# Reshaping a Nanobody Surface Against a Stress-Response A/B Barrel Protein

The target is a stress-response A/B barrel domain-containing protein from *Acrasis kona*, and the sequence shown may be one domain of it. The binder is a nanobody of 120 residues. Both chains are numbered sequentially from their first residue, not by an antibody numbering scheme.

Target sequence: MKFVLYLLLLCAAALCVERGQLQHIVLFKYKETTTQDQKFKMMKGLVNLKDRCTKPDGKKYILAASAGLQNSGEKFDKGLEQGFVLTFSNSYDRDYFVGLNKTAPYDRVHQDYIKEVSQLVSDVLVFDFNVLLN

Starting nanobody: QVQLQESGGGLVQPGGSLRLSCAASGSISRALELGWYRQAPGKQREQVATIFLRVATNYADSVKGRFTISRDNAKNTVYLQMNSLKPEDTAVYYCNARPSRVYTSGGDSWGQGTQVTVSS

Predicted complex (target, then binder):
Amino acid sequence: MKFVLYLLLLCAAALCVERGQLQHIVLFKYKETTTQDQKFKMMKGLVNLKDRCTKPDGKKYILAASAGLQNSGEKFDKGLEQGFVLTFSNSYDRDYFVGLNKTAPYDRVHQDYIKEVSQLVSDVLVFDFNVLLN
Amino acid sequence: QVQLQESGGGLVQPGGSLRLSCAASGSISRALELGWYRQAPGKQREQVATIFLRVATNYADSVKGRFTISRDNAKNTVYLQMNSLKPEDTAVYYCNARPSRVYTSGGDSWGQGTQVTVSS
């Protein structure tokens, strides 16, 4: 009993967001023509980037990825339907993922995903922050 | 809301090159998507090239490898470099900006168009 509880607490602590890490928040709204199957594919596809995306040396660098559907009744969602949180160690790993600077190395697996998204979504919100308090 | 003006069209021989420019009256930094569309006589307007979220480009299959879209935020300008032009590229080319509705209201902005004619 105590050993199992101690192991569960260690597993939970290992999954905690740490100060200095970067949270990359993405929210999607889809076009009216986008099907439910396409929406699910995009939701699963973004989370799967955690396993598919690597740096040039082959190492994975996305620490955590989660996704879900908007379910707040407060009416401040702006019509956004899916939410995602990706965790990076630092801003350099986030910059590699995003690929805004095409003259530096960037993640082509993520770029192919975003190209597909561009045909299905009508709006996106992106909000990034370094963890200052936890 | 943003006003768009295309330039750089003209008459060119097959295999030639043109660079189209699209000047914006306001900031394009918050546009969700920027792009070039074209319409040939008797045909529907079709997507040629787009930049989504400032990072992801898409091209029509008919222009891949020949056309390159780019942007210069400091000049509020979008470009279309058109190489290895073919007669079937003959069309009026339009610049488009799609805003993010999270931050602003209103629909897409369209330019007036610039004619590209490819013929011997």
């Amino acid at each position: 009993m105590k050993f199992v509880l101690y192991l569960l607490l260690l597993c939970a602590a290992a999954l905690c967001v740490e100060r200095g890490q970067l949270q990359h928040i993405v929210l999607f709204k889809y076009k009216e023509t986008t099907t439910q199957d396409q929406k699910f594919k995009m939701m699963k596809g973004l989370v799967n980037l955690k396993d598919r995306c690597t740096k040039p040396d082959g190492k994975k660098y996305i620490l955590a990825a989660s996704a879900g559907l908007q379910n707040s009744g407060e009416k401040f969602d702006k019509g956004l339907e899916q939410g995602f949180v990706l965790t990076f160690s630092n801003s350099y790993d986030r910059d590699y993922f995003v690929g805004l600077n095409k003259t530096a190395p960037y993640d082509r697996v993520h770029q192919d995903y975003i190209k597909e998204v561009s045909q299905l979504v009508s709006d996106v919100l992106v909000f990034d922050f370094n963890v200052l308090l936890n | 809301q943003v006003q768009l003006q295309e330039s750089g069209g003209g008459l060119v021989q097959p295999g030639g090159s043109l660079r189209l420019s699209c000047a914006a009256s306001g900031s394009i930094s918050r546009a969700l998507e920027l792009g070039w569309y074209r319409q040939a006589p008797g045909k529907q307007r079709e997507q040629v090239a787009t930049i989504f979220l400032r990072v992801a480009t898409n091209y029509a299959d008919s222009v891949k490898g020949r056309f390159t879209i780019s942007r210069d935020n400091a000049k509020n300008t979008v470009y279309l470099q058109m190489n290895s032009l073919k007669p079937e590229d003959t069309a009026v080319y339009y610049c488009n900006a799609r805003p993010s509705r999270v931050y602003t209201s209103g629909g897409d902005s369209w330019g007036q168009g610039t004619q590209v004619t490819v013929s011997s």

The complexes described here were modeled and their binding outcomes predicted from those models; nothing was measured.

## The site and the first template

The starting nanobody used all three CDRs. In CDR2, F52 sat against the target's I114, V117 and S118, on a helix, and V121 in the loop after it. Nearby, A56 touched I114 and K115, N58 hydrogen-bonded to S118, and V55 met L100 while its backbone hydrogen-bonded to K102. L32 of CDR1 and L53 of CDR2 both rested on V124, in a strand. In CDR3, S100 hydrogen-bonded to the target's D123, R101 and V102 reached the same residue through their backbones, and V102 also covered L80.

Each variant below was compared with the template, meaning the best design up to that point.

## V55→N and R101→N

The first variant changed a CDR2 residue that touched the target's L100 and a CDR3 residue whose backbone hydrogen-bonded to D123. Predicted binding was greatly reduced, and the model gave no reliable placement for either asparagine. A polar side chain probably suited the spot beside L100 poorly, but the two mutations were not separated. The template stayed as it was.

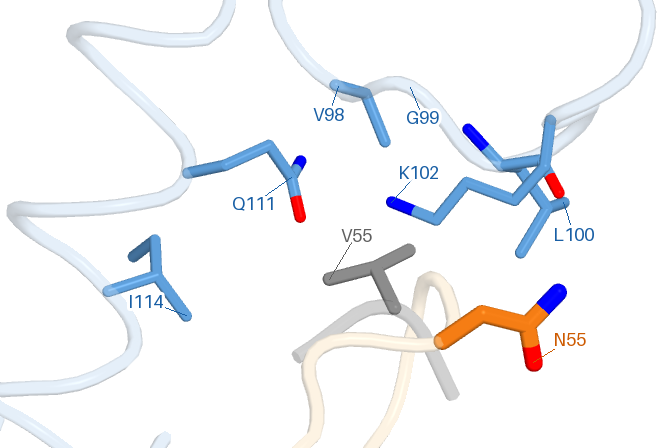
V55→N, with the old side chain in gray, the new one in orange, and target residues including L100 and K102 in blue. Only one of the repeated predictions is pictured each time, with dashes for its possible hydrogen bonds; some don't hold up in repeat predictions, and the text doesn't count them.

## R54→I and V102→Y

In the template, R54 made only slight contact with the target's L100, while V102 covered L80 and hydrogen-bonded to D123 through its backbone. This variant was a poorer predicted binder. I54 now rested on L100, and Y102 spread over K78, L80 and D123, but the backbone bond from position 102 was gone. That loss may have outweighed the added contact. The template was kept.

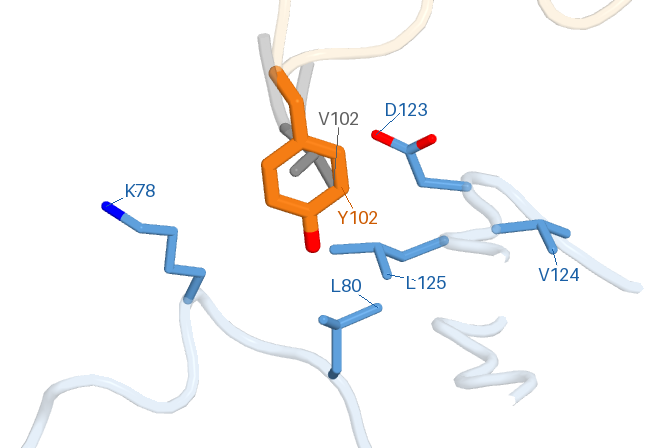
V102→Y beside the target's K78, L80 and D123.

## F52→L and R101→E

F52 filled the area around the target's I114, V117, S118 and V121; R101 lay by D123. Together, the mutations were predicted to be strongly deleterious, with no dependable pose to inspect. Leucine lacks phenylalanine's aromatic ring, and glutamate would bring negative charge near the acidic D123. Either could have contributed. The template did not change.

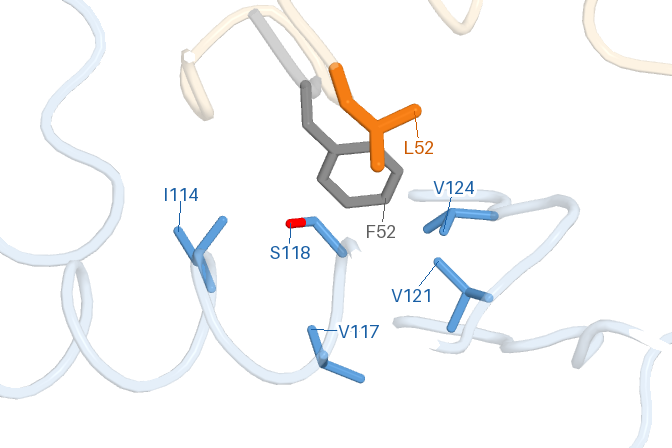
F52→L near the target's I114, V117, S118 and V121.

## F52→N, R54→Y and V55→M

Three CDR2 positions changed at once: F52 on the helix, R54 at the edge of L100, and V55 against L100 with its backbone bond to K102. The variant was predicted to destabilize the complex severely, and its interface could not be modeled with confidence. Replacing the aromatic F52 with a polar residue is a plausible cause, though the other two mutations could also have mattered. The template carried on unchanged.

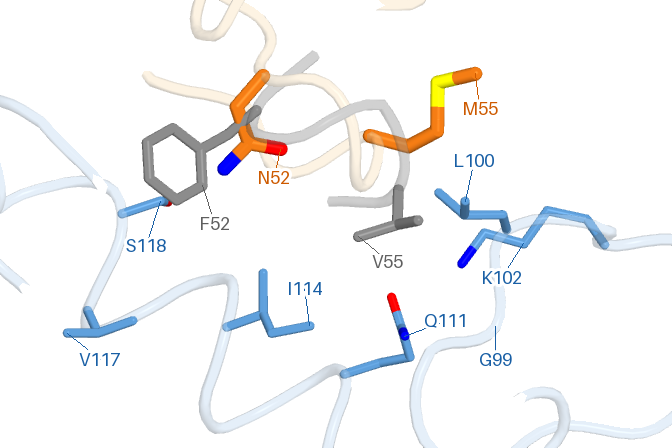
F52→N and V55→M, with the target's L100, K102, I114 and V117 among the residues drawn.

## F52→L and A56→Y

Leucine was placed at position 52 again, this time with tyrosine replacing the small A56, which had touched the target's I114 and K115. Predicted binding was far weaker, and neither new side chain had a trustworthy position. A smaller, non-aromatic residue at 52 may have filled the site less well, but this pair alone could not show whether Y56 helped or harmed. The template remained.

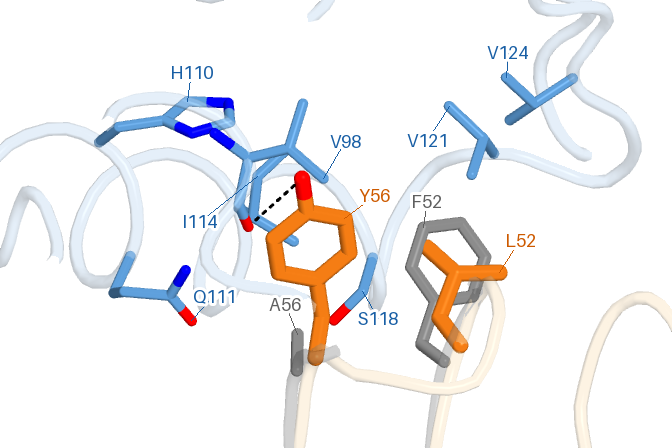
A56→Y and F52→L around the target's H110, Q111, I114 and V121.

## L53→Y and R98→L

L53 rested on the target's V124. R98, in CDR3, lightly touched K31, S118, V121 and S122. The double mutation was predicted to impair binding badly, again without a usable pose. Tyrosine is bulkier and more polar than leucine, which may not have suited the contact with V124, while leucine removed the charge of R98. The template was not replaced.

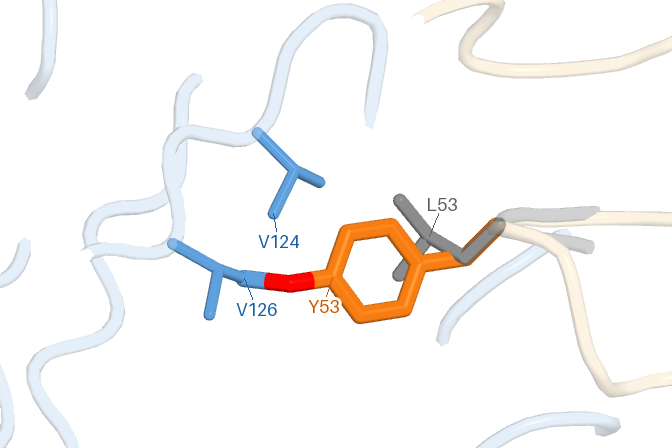
L53→Y near the target's V124 and V126.

## L53→M and V55→L

Both mutations exchanged one hydrophobic side chain for another, at the positions facing the target's V124 and L100. Predicted binding was essentially unchanged. M53 still covered V124, and L55 kept L100 and the backbone bond to K102 while adding V98. F52, however, lost its contact with V117. The preserved hydrophobic character probably explains the neutral result. With no gain, the template stayed in place.

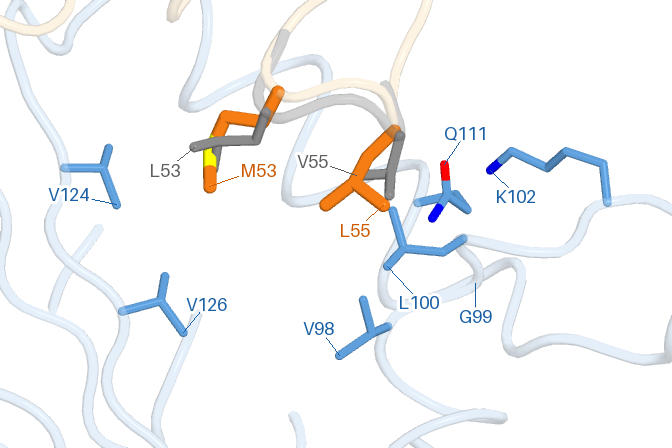
V55→L and L53→M, with the target's V98, L100, K102 and V124 among the residues drawn.

## F52→S and T57→F

F52 still held its place over I114, V117, S118 and V121, and T57 only grazed the target's K115. This variant was a much poorer predicted binder, and its new contacts could not be assigned. Serine is small and polar, so it could not replace the hydrophobic surface of F52; the effect of F57 was not isolated. The template was retained.

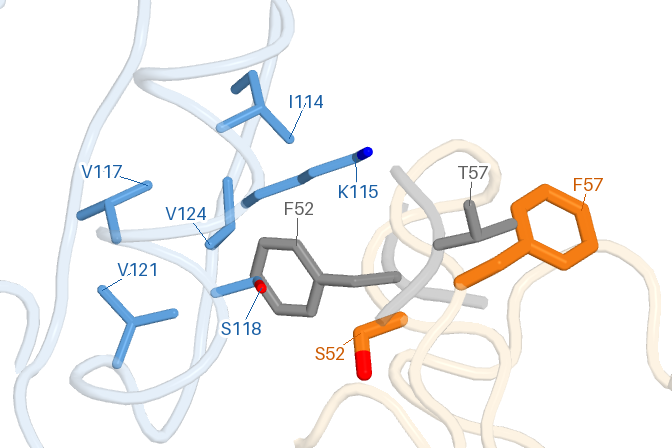
F52→S and T57→F near the target's I114, K115, V117 and V121.

## V55→I, A56→Y and R101→K

Here V55 had touched the target's L100, A56 had touched I114 and K115, and the backbone of R101 had bonded to D123. The triple mutation was predicted to improve binding. I55 reached V98 as well as L100, though its backbone bond to K102 was lost. The side chain of Y56 hydrogen-bonded to the backbone of V98 and covered H110, Q111 and I114. K101 kept the backbone bond to D123.

There were costs: N58 lost its bond to S118, and the binder's K64 came near K115, which has the same charge. The larger surface and new bond of Y56 are a likely source of the gain, but the three mutations were not tested apart. This variant became the template, with I55, Y56 and K101.

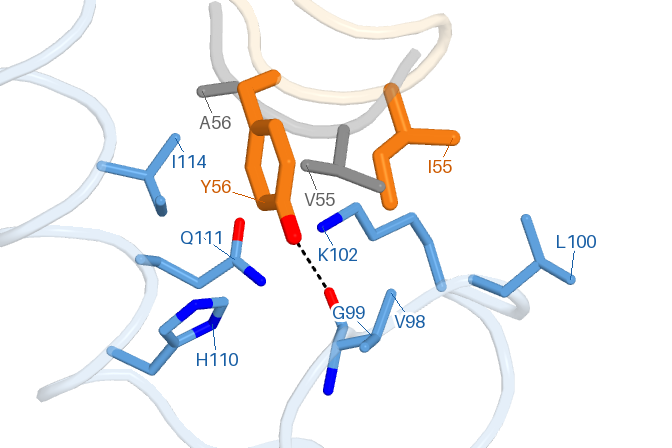
V55→I and A56→Y beside the target's V98, L100, H110, Q111 and I114.

## F52→Y and R98→M

F52 kept its four target contacts in the new template, and R98 sat near K31, a residue of like charge. Predicted binding fell steeply, and no firm pose emerged. Tyrosine preserves the ring but adds a polar hydroxyl, which may have been unwelcome in this mostly hydrophobic spot. Losing R98 may also have contributed. The template was unchanged.

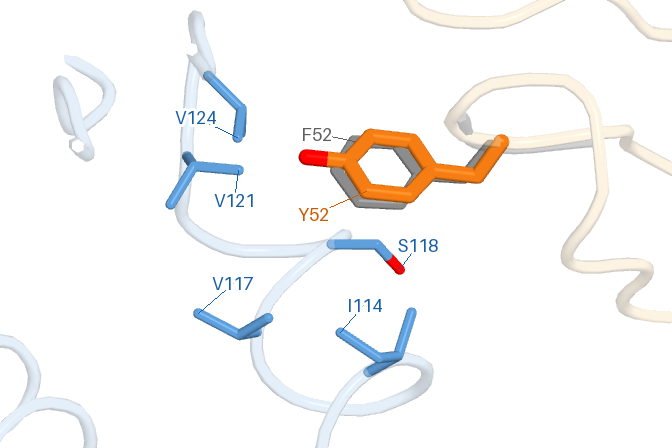
F52→Y near the target's I114, V117, S118 and V121.

## F52→I and Y56→Q

This variant altered the two aromatic residues of CDR2: F52, and Y56 with its bond to the backbone of V98 and its cover over H110, Q111 and I114. The pair was predicted to be highly deleterious, and the model could not settle the interface. Both replacements removed aromatic surface, a reasonable explanation that does not divide the blame. The template persisted.

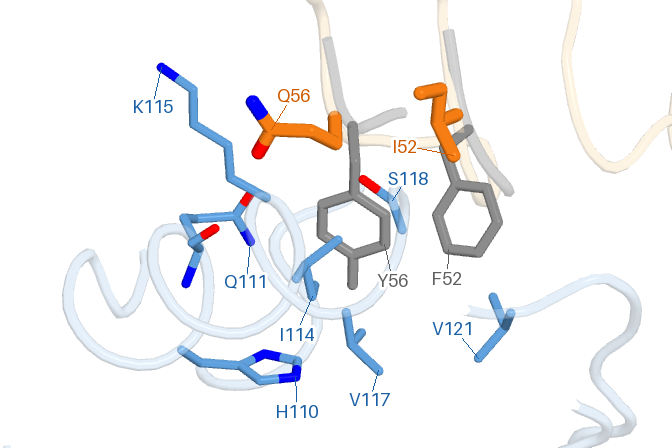
Y56→Q and F52→I around the target's H110, Q111, I114 and V117.

## Y56→F, N58→W and S100→A

Besides Y56, this variant changed N58, then resting on the target's K115, and S100, hydrogen-bonded to D123. It was predicted to destabilize the complex strongly, although its contacts could be read. F56 still covered V98, H110, Q111 and I114 but lacked the hydrogen bond. W58 added Q119 to K115, while A100 hardly met D123. Losing two side-chain hydrogen bonds probably hurt more than the extra surface helped. The template stood.

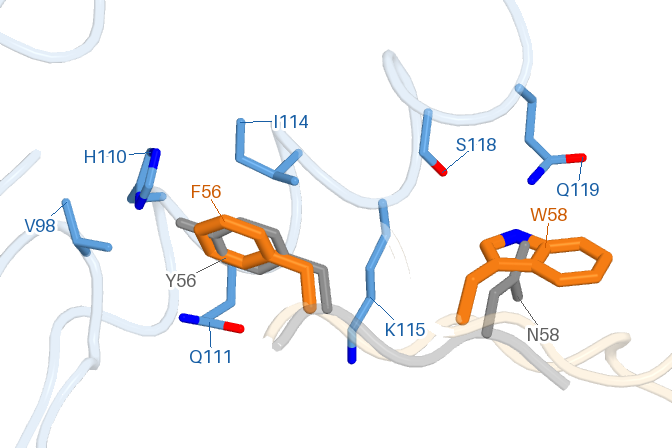
Y56→F and N58→W near the target's V98, H110, K115 and Q119.

## L34→I and V102→L

L34, in CDR1, had no steady target contact. V102 touched L80 and bonded to D123 through its backbone. The variant was a better predicted binder. I34 still made no steady contact, whereas L102 covered the target's K78, D123 and L125 and kept the backbone bond. The longer hydrophobic side chain offers a likely reason, with any contribution from I34 unresolved. Both mutations entered the template.

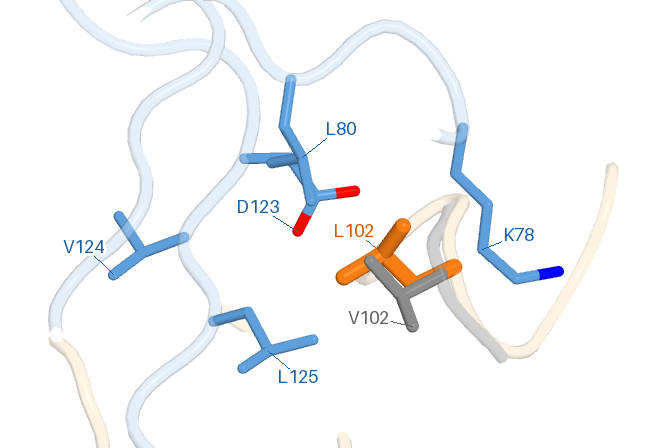
V102→L beside the target's K78, L80, D123 and L125.

## Y56→A, K101→R and L102→V

These mutations restored three residues of the starting nanobody. In the template, Y56 covered V98, H110, Q111 and I114, K101 bonded to D123 through its backbone, and L102 met K78, D123 and L125. Predicted binding was reduced. A56 touched only I114 and K115, and V102 exchanged K78 and L125 for L80. Both backbone bonds to D123 survived, as position 101 stayed positively charged.

F52 regained V117, and I55 gained I114 and a backbone bond to K102, yet these did not compensate. Less side-chain surface at 56 and 102 is the probable reason. The template kept Y56, K101 and L102.

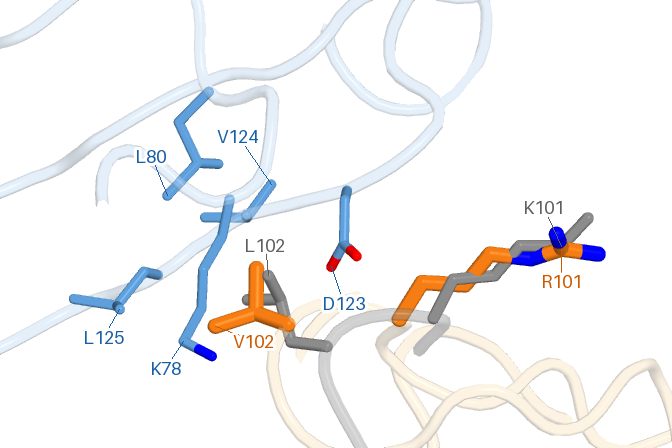
L102→V and K101→R near the target's K78, L80, D123 and L125.

## S29→E and A31→L

Both residues lie in CDR1, and neither had a steady contact with the target. The double mutation was predicted to be beneficial. E29 and L31 still made no steady contact themselves, but their neighbor L32 gained the target's S122. That small change does not clearly explain the improvement. E29 and L31 were carried forward in the template.

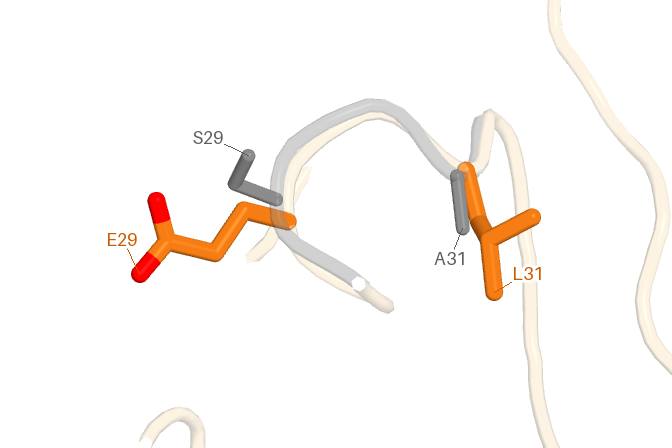
S29→E and A31→L in CDR1, with no target residue close enough to be drawn.

## E33→D and L102→S

E33 only brushed the target's S118, while L102 covered K78, D123 and L125. The variant was predicted to impair binding. D33 had no steady contact. S102 kept its backbone bond to D123 and added a side-chain bond to the same residue, but lost the hydrophobic cover. That loss may have mattered more than the extra bond, though D33 could share responsibility. The template was preserved.

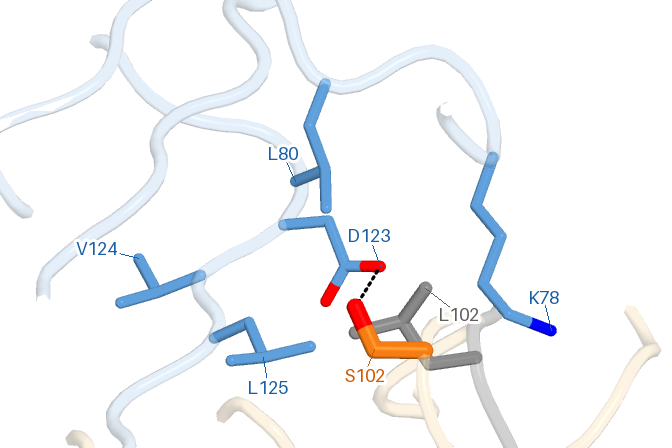
L102→S beside the target's K78, D123 and L125.

## E33→N and Y56→I

E33 again changed alongside Y56, which held its bond to the backbone of V98 and its contacts with H110, Q111 and I114. The result was a poorer predicted binder. N33 had no steady contact, and I56 met Q111, I114 and K115 without the hydrogen bond. L32 lost S122, and R98 lost its side-chain bond to the backbone of V121. New contacts from R54 to L100 and from the backbone of I55 to K102 did not make up for this. Isoleucine cannot supply tyrosine's side-chain hydrogen bond, a likely part of the cause. The template held.

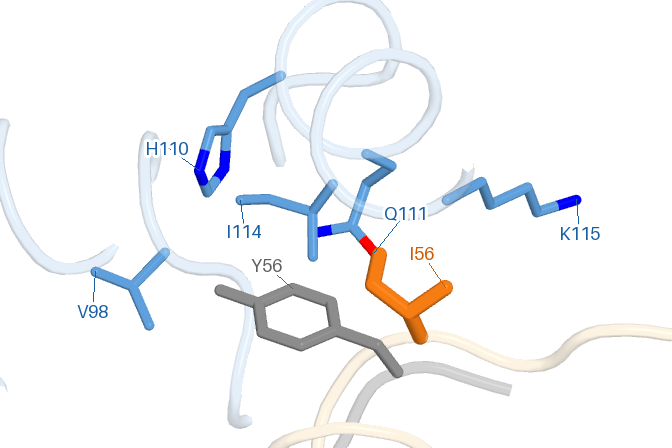
Y56→I near the target's V98, H110, Q111 and I114.

## E33→N and Y56→V

The same E33 mutation was now joined by valine at 56. Predicted binding was again reduced. V56 touched Q111, I114 and K115, but not V98 or H110, and R98 again lost its bond to V121. I55 gained a backbone bond to K102 while losing L100. As with isoleucine, valine offers neither an aromatic ring nor a side-chain hydrogen bond, although N33 was present both times. The template was not displaced.

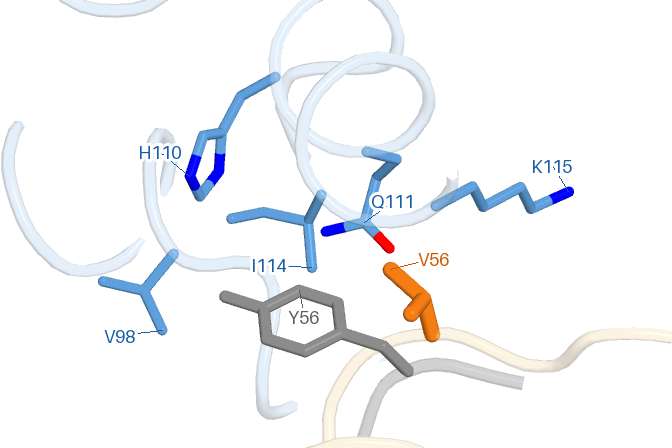
Y56→V near the target's V98, H110, Q111 and K115.

## The final design

The best design overall was the variant that introduced E29 and L31 into a template already carrying I34, I55, Y56, K101 and L102. Its predicted binding was much improved over the starting nanobody, and its interface was modeled with confidence.

Final nanobody: QVQLQESGGGLVQPGGSLRLSCAASGSIERLLEIGWYRQAPGKQREQVATIFLRIYTNYADSVKGRFTISRDNAKNTVYLQMNSLKPEDTAVYYCNARPSKLYTSGGDSWGQGTQVTVSS

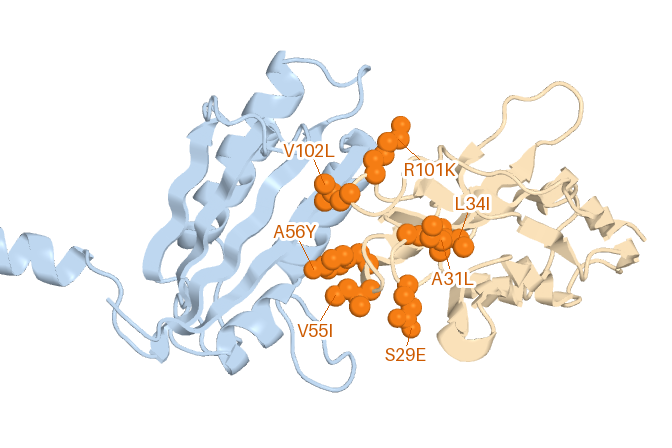
The whole final complex, with the target in pale blue, the binder in pale orange, and side chains that differ from the start as orange spheres.

## What this target wants from a binder

The predictions favor an aromatic, hydrophobic residue at position 52, against the target's I114, V117, S118 and V121. Leucine, isoleucine, asparagine, serine and even tyrosine all appeared in strongly deleterious variants, though always with other mutations. Phenylalanine is therefore the safest choice.

Position 56 favors tyrosine, which combines broad contact with H110, Q111 and I114 and a hydrogen bond to the backbone of V98. Variants with alanine, glutamine, phenylalanine, isoleucine or valine in its place all fared worse, again in combinations. Position 55, facing L100, appears to want an aliphatic side chain: isoleucine came with a gain, leucine was neutral alongside M53, and asparagine and methionine appeared in failing combinations. At 53, leucine or methionine seems suitable against V124, while tyrosine is doubtful.

Around the acidic D123, the predictions favor keeping S100 for its hydrogen bond and a positive residue at 101; asparagine and glutamate there accompanied large losses. Position 102 favors leucine, which covers K78 and L125 while its backbone bonds to D123. Valine, serine and tyrosine are less promising there. R98 is also worth keeping, since its side chain bonds to the backbones of S118 and V121 in the final model, despite the nearby positive charge of K31.

Some advice is less certain. E33 seems best left alone, but its replacements were never tested singly. The gain from E29 and L31 shows that residues without steady target contact can matter to a prediction, without showing why. Overall, the modeled site favors hydrophobic surface on the helix and strand, joined to well-placed hydrogen bonds, and disfavors trading either one away.